Side-chain replacements in a nanobody against UPF0102 protein Ga0123462_0460

The starting design is a 118-residue nanobody: EVQLVESGGGLVQPGGSLTLSCAASGFTVGFSRMAWYRQAPGKKRELVAAIQFEVNINYMDSVKGRFTISRDNAKNSVYLQMNSLRAEDTAVYYCARQRLSDPDKNSWGQGTLVTVSS

It sits against helices, strands and loops of its target, UPF0102 protein Ga0123462_0460 from Pseudomonadota: MSTAQGRCGEDAAARYLARRGYKILDRNVRIGRGELDIVAGSESLLLFVEVKAHKTRESGLLAVDEDKCTRLYSAAEAWLVRHPQYSGLQCRFDLMIVTPRIGLPGWVPPHIEHMKDIIN

In silico complex, binder last:
Amino acid sequence: MSTAQGRCGEDAAARYLARRGYKILDRNVRIGRGELDIVAGSESLLLFVEVKAHKTRESGLLAVDEDKCTRLYSAAEAWLVRHPQYSGLQCRFDLMIVTPRIGLPGWVPPHIEHMKDIIN
Amino acid sequence: EVQLVESGGGLVQPGGSLTLSCAASGFTVGFSRMAWYRQAPGKKRELVAAIQFEVNINYMDSVKGRFTISRDNAKNSVYLQMNSLRAEDTAVYYCARQRLSDPDKNSWGQGTLVTVSS
């Protein structure tokens, strides 16, 4: 997702997470057999976040597909091997659906649906 | 339908060993955060050990070096090997699938009693 539209959605997701106390540790990682959109962390939790711009909730249902889960899990495990300082944190896979708010001032952030724990 | 079934509890002498097993169905253990908790009489349930991935294992301080959590993805099962058991380890042990977004949504087994006594 390298379009200006995709970058805007991912940037909004990263800001959303930062406002909630997460540090953004990595983005757009290609590793193992998959990709990780955002890796974010807190004191006790490591998040692997998939970001969908201009998508419906129907895309969230596809995120639980066994093949997708296997690719995300494999990528997350490979990332942890290369960043052992985070191996003590519990890990969660989340989905964020980012939709712009039509007709509102530009300082109003887009609508974000944060679906937590989508693989478990 | 998620189910967790613990087994392997029993009576053991101090210094002894015991292996707890947790057979899971309705979800994939290999894609889940799995944990053992315990609850002694009159005490709150406490986390003993947790496992996610091969590299992400946590233990409570008092069991480090004595207990080992592991999993077998082919059998969809989680284990707790307990060595050098002490009277303080006496408790009902519960297998759980953790939901970090909402702990009230954890899935729990029925528990298995471990008694460490002379």

Structures and binding effects alike are computed, not measured. Numbering runs sequentially along each chain and follows no antibody scheme.

All three binding loops take part. In CDR1, Gly30 and Phe31 meet the target helix around Tyr73. In CDR2, Phe53 lies between that helix and a strand, while Gln52 and Asn56 hydrogen-bond to the target's backbone. CDR3 reaches the target's Gln90, Arg92 and C-terminal end. Each step modifies the best design so far, called the incumbent, and is compared with it.

1. What comes of changing arginine 33 to tyrosine in CDR1? Predicted binding is stronger. Arginine rests against target Gln90, and tyrosine keeps that contact while adding a hydrogen bond to it. The new bond may explain the gain, which comes despite binder Arg97 losing contact with target Asn120. This design becomes the incumbent.

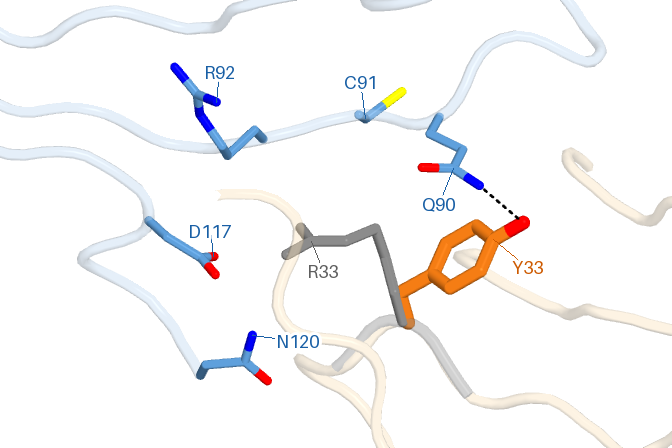
Arginine 33 to tyrosine, with the old side chain gray, the new one orange, and target residues including Gln90 and Asn120 blue. In every panel, a dashed line is a polar contact in that particular model; a bond that most other predictions lack is treated as absent in the text.

2. How does asparagine 56 to valine fare in CDR2? The calculation disfavors it, so Asn56 stays. Asparagine hydrogen-bonds to the backbone of target Gly88 and Leu89, whereas valine only grazes target Leu80 and Ser87. This loop seems to need a polar partner, which valine's side chain cannot supply.

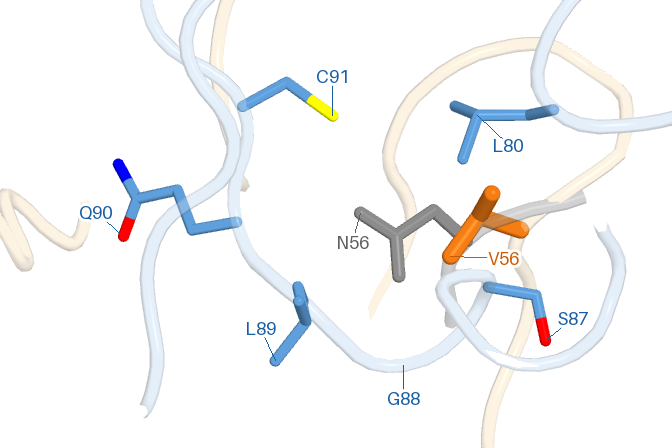
Asparagine 56 to valine, with target Leu80, Ser87, Gly88 and Leu89.

3. What about glutamine 52 to valine, also in CDR2? Predicted affinity falls sharply, and the incumbent stands. Glutamine lies against target Cys91 and hydrogen-bonds to its backbone. The variant cannot be placed reliably on the target, so its contacts are unknown, but the amide's reach and bonding probably help anchor the loop.

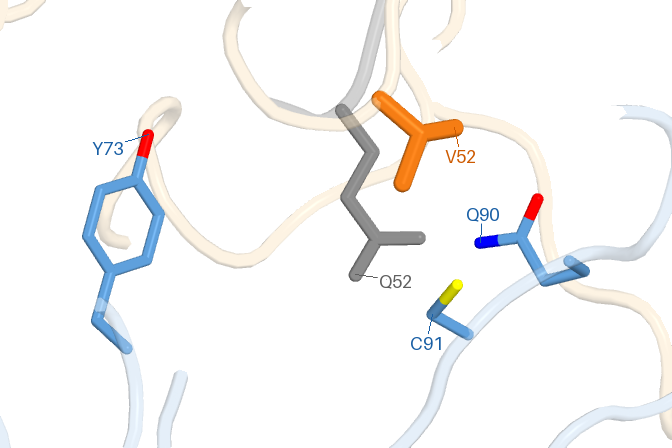
Glutamine 52 to valine, with target Tyr73, Gln90 and Cys91.

4. What follows from phenylalanine 31 to valine in CDR1, together with serine 101 to arginine in CDR3? The pair is expected to hurt and is dropped. The phenyl ring covers target Cys69, Thr70, Tyr73 and Ile119, of which valine retains only Tyr73. Binder Phe53 also loses target Ala76. Arginine touches target Lys116, which serine only skimmed, bringing positive groups together. Either the lost coverage or the charge could be responsible.

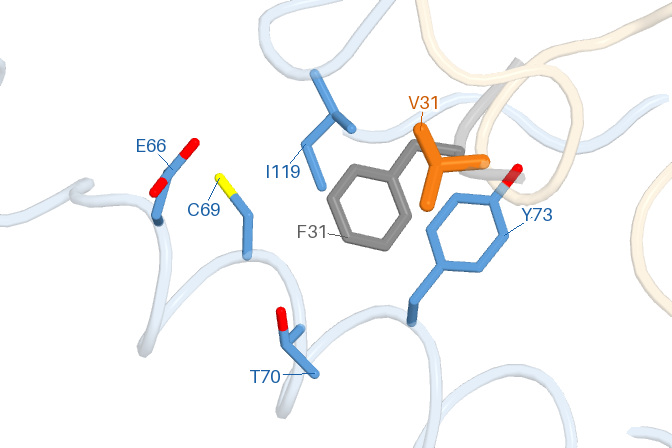
Phenylalanine 31 to valine, with target Cys69, Thr70, Tyr73 and Ile119.

5. How does CDR3 take serine 101 to alanine with proline 103 to glycine? Predicted affinity rises, and both enter the incumbent. Alanine settles against target Asp117, which serine hardly reached, while position 103 has no lasting contact before or after. Hydrogen bonds appear from binder Gln98 to target Gln90 and from framework Arg71 to target Tyr73, though some contacts go, including binder Tyr33's bond to that Gln90. The loop may be resettling, but neither replacement can be credited alone.

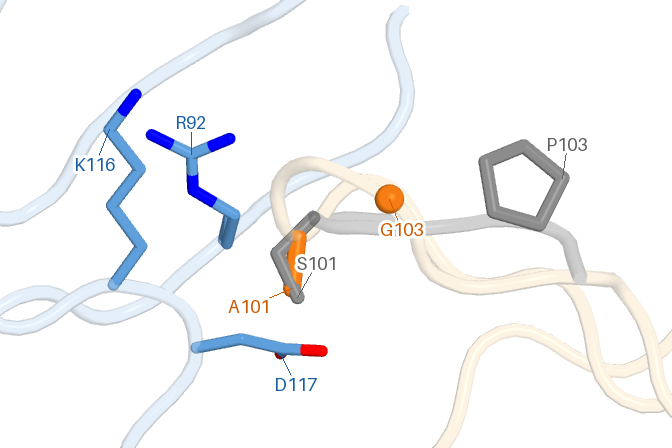
Serine 101 to alanine and proline 103 to glycine, with target Arg92, Lys116 and Asp117.

6. What if tyrosine 33 to arginine, a reversal in CDR1, accompanies asparagine 106 to proline in CDR3? Predicted binding is about the same, and the incumbent is kept. Either residue at 33 leans on target Gln90, and neither at 106 holds a contact. Gains elsewhere, such as binder Phe31 reaching target Cys69 and Thr70, may offset losses such as framework Arg71's bond. Tyrosine's earlier advantage may depend on its surroundings.

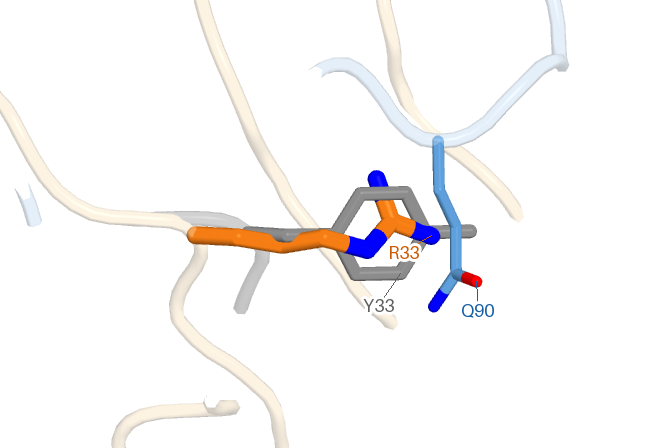
Tyrosine 33 to arginine, with target Gln90.

7. Does arginine 97 to phenylalanine in CDR3 make a difference? It is predicted to be harmful, so Arg97 remains. Both side chains merely brush target Asn120, which explains little. The effect may be indirect: among other shifts, binder Arg99 loses its salt bridge to target Asp117.

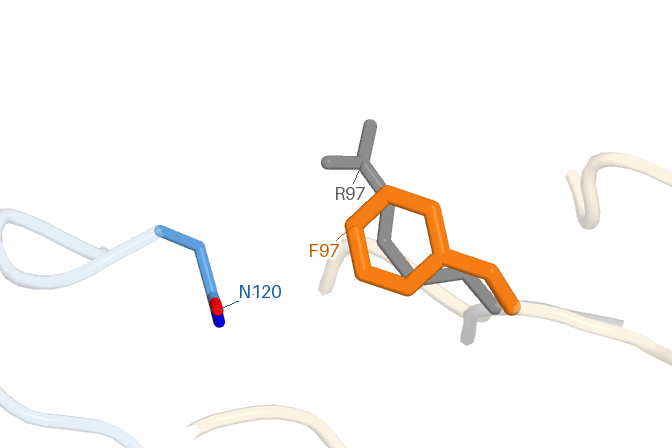
Arginine 97 to phenylalanine, with target Asn120.

8. And glutamine 98 to leucine, next along CDR3? It is predicted to be harmless but no improvement, and is not adopted. Glutamine's hydrogen bonds to target Gln90 give way to one from leucine's backbone to target Asn120. Binder Phe31 and Leu100 gain contacts while Val55 and Asn56 lose some, apparently an even exchange.

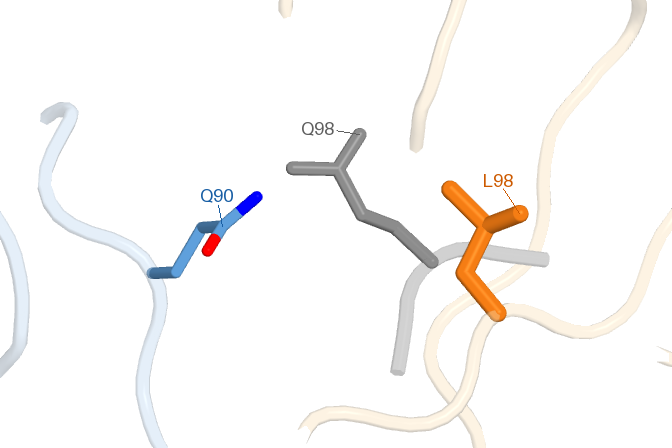
Glutamine 98 to leucine, with target Gln90.

9. What is the effect of serine 32 to glutamine in CDR1 plus phenylalanine 53 to tyrosine in CDR2? Predicted binding is far weaker, and neither is kept. Serine hydrogen-bonds to target Asn120, and phenylalanine nestles among target Tyr73, Ala76, Glu77, Leu80, Cys91 and Phe93. No dependable arrangement emerges for the variant. A hydroxyl may be unwelcome in that largely nonpolar site, or glutamine may be too long.

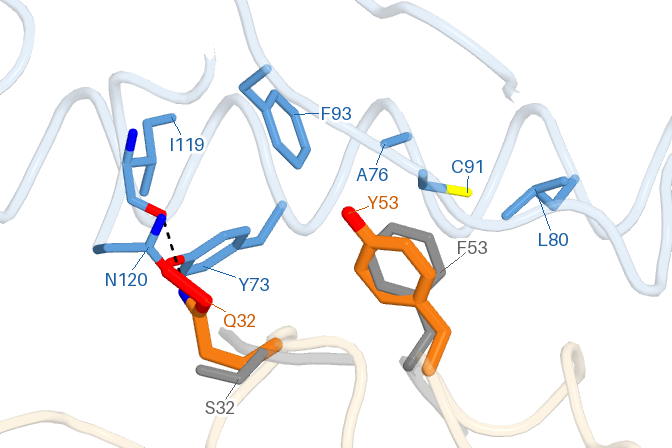
Phenylalanine 53 to tyrosine and serine 32 to glutamine, with target Tyr73, Leu80, Phe93 and Asn120.

10. How do glycine 30 to isoleucine in CDR1 and glutamine 52 to serine in CDR2 do together? The calculation strongly disfavors them, leaving the incumbent in place. Glycine's backbone bonds to target Tyr73 and glutamine bonds to target Cys91, but the variant's position is too uncertain to trace contacts. Shortening residue 52 is a plausible cause, given step 3, although isoleucine may contribute.

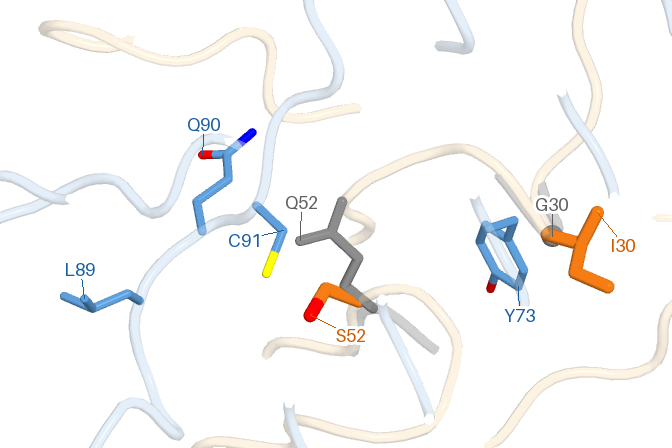
Glycine 30 to isoleucine and glutamine 52 to serine, laid onto the earlier design's pose, with target Tyr73 and Cys91.

11. What results from asparagine 58 to threonine in CDR2 with arginine 99 to leucine in CDR3? Predicted affinity falls, and the pair is set aside. Asparagine's bond to the backbone of target Gly88 is lost, as is arginine's salt bridge to target Asp117. The new residues make only glancing contact, so either missing polar link could matter.

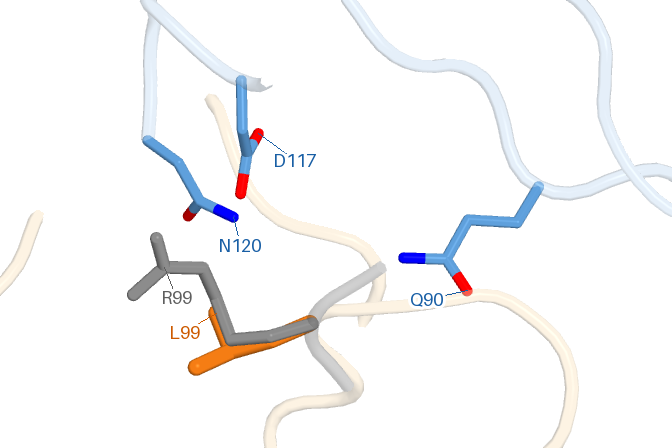
Arginine 99 to leucine, with target Gln90, Asp117 and Asn120.

12. What about glycine 30 to lysine in CDR1 with aspartate 104 to leucine in CDR3? The pair is favored by the calculation and joins the incumbent. Lysine preserves the backbone bond to target Tyr73 and also lies against that residue. Aspartate held a negative charge near target Asp117, whereas leucine makes an uncharged contact there. Added packing and relief from repulsion may both contribute.

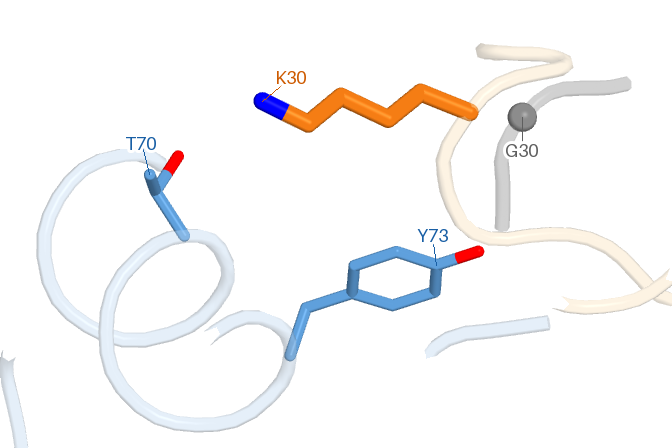
Glycine 30 to lysine, with target Thr70 and Tyr73.

13. Where do phenylalanine 31 to tryptophan in CDR1 and arginine 97 to tyrosine in CDR3 lead? They are expected to hurt greatly and are discarded. Tryptophan keeps the helix contacts and adds target Ile119, and tyrosine bonds to target Asn120, which arginine only brushed. However, binder Gln98 and Arg99 lose hydrogen bonds to the target's C-terminal end. As in step 7, a ring at 97 may unsettle its neighbors, though tryptophan's share is unknown.

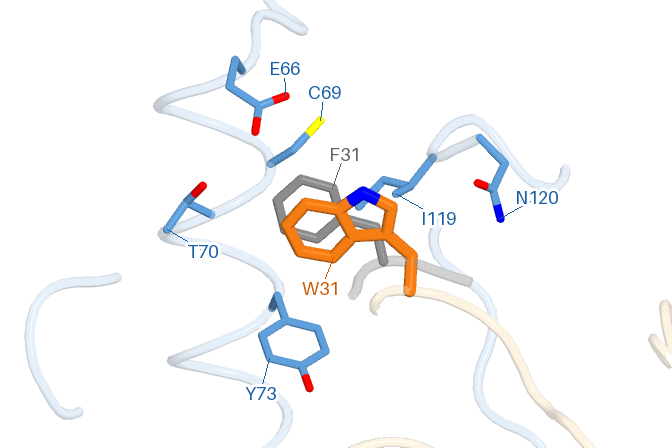
Phenylalanine 31 to tryptophan, with target Cys69, Thr70, Tyr73 and Ile119.

14. What does leucine 104 to glycine do in CDR3? Predicted binding is weaker, so Leu104 stays. The contact with target Asp117 disappears. Since glycine is also uncharged, leucine appears to offer more than charge removal, perhaps through packing or a steadier loop.

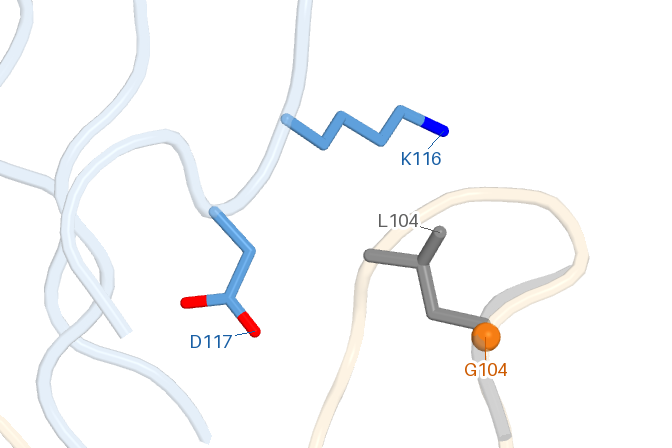
Leucine 104 to glycine, with target Lys116 and Asp117.

15. How does valine 55 to tryptophan in CDR2 combine with leucine 100 to glutamate in CDR3? The combination is predicted to be harmful and is not retained. Tryptophan keeps target Leu80 but trades target Val81 for a hydrogen bond to Glu77. Glutamate keeps the backbone bond to target Arg92 and touches target Leu45, yet loses leucine's fit against target Gln90, Arg92 and Asp117 and the backbone bond to the last. The new contacts seemingly fail to repay those lost.

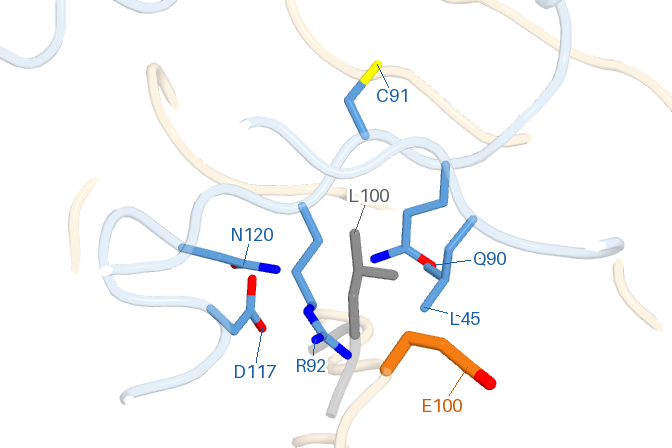
Leucine 100 to glutamate, with target Leu45, Gln90, Arg92 and Asp117.

16. What happens with lysine 30 to methionine in CDR1 and leucine 100 to arginine in CDR3? Predicted affinity falls steeply, and the incumbent holds. Methionine reproduces lysine's contacts with target Tyr73, but arginine gives up leucine's and scarcely reaches target Gln90. Repulsion from target Arg92 is a plausible cause, though binder Phe31 and Ser32 also lose contacts and methionine cannot be cleared.

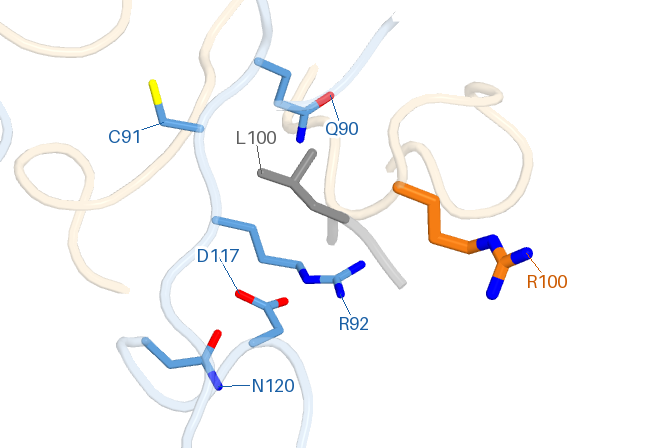
Leucine 100 to arginine, with target Gln90, Arg92 and Asp117.

The best design overall comes from step 12 and carries Lys30, Tyr33, Ala101, Gly103 and Leu104. Its predicted binding is far stronger than the starting design's, with moderate confidence in the modelled interface.

Its sequence is: EVQLVESGGGLVQPGGSLTLSCAASGFTVKFSYMAWYRQAPGKKRELVAAIQFEVNINYMDSVKGRFTISRDNAKNSVYLQMNSLRAEDTAVYYCARQRLADGLKNSWGQGTLVTVSS

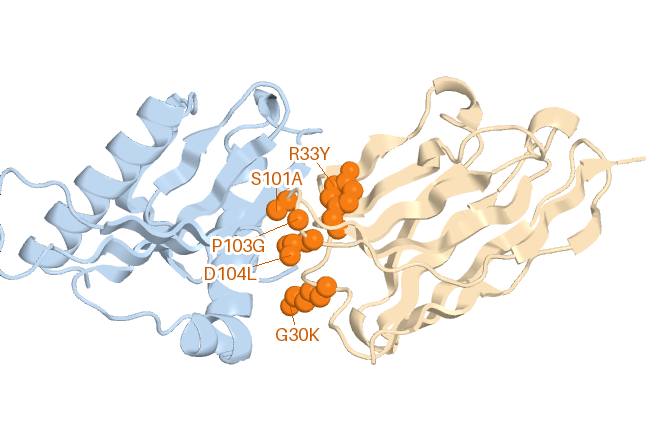
The final complex, with the target pale blue, the binder pale orange and side chains that differ from the start as orange spheres.

Along the target's helix, the predictions favor phenylalanines at binder positions 31 and 53, valine at 55, and a long side chain such as lysine at 30, although these positions were only changed in pairs. Against the target's backbone from Gly88 to Cys91, they favor hydrogen-bonding amides: binder Gln52, Asn56 and possibly Asn58. Tyrosine at 33 suits target Gln90, depending on context. Around target Arg92 and Asp117, they favor binder Arg99 for its salt bridge, leucines at 100 and 104, and the small pair Ala101 and Gly103. They argue against valine in place of the amides at 52 and 56, aromatic rings at 97 and glycine at 104, and, less certainly, against either charge at 100 or a negative one at 104.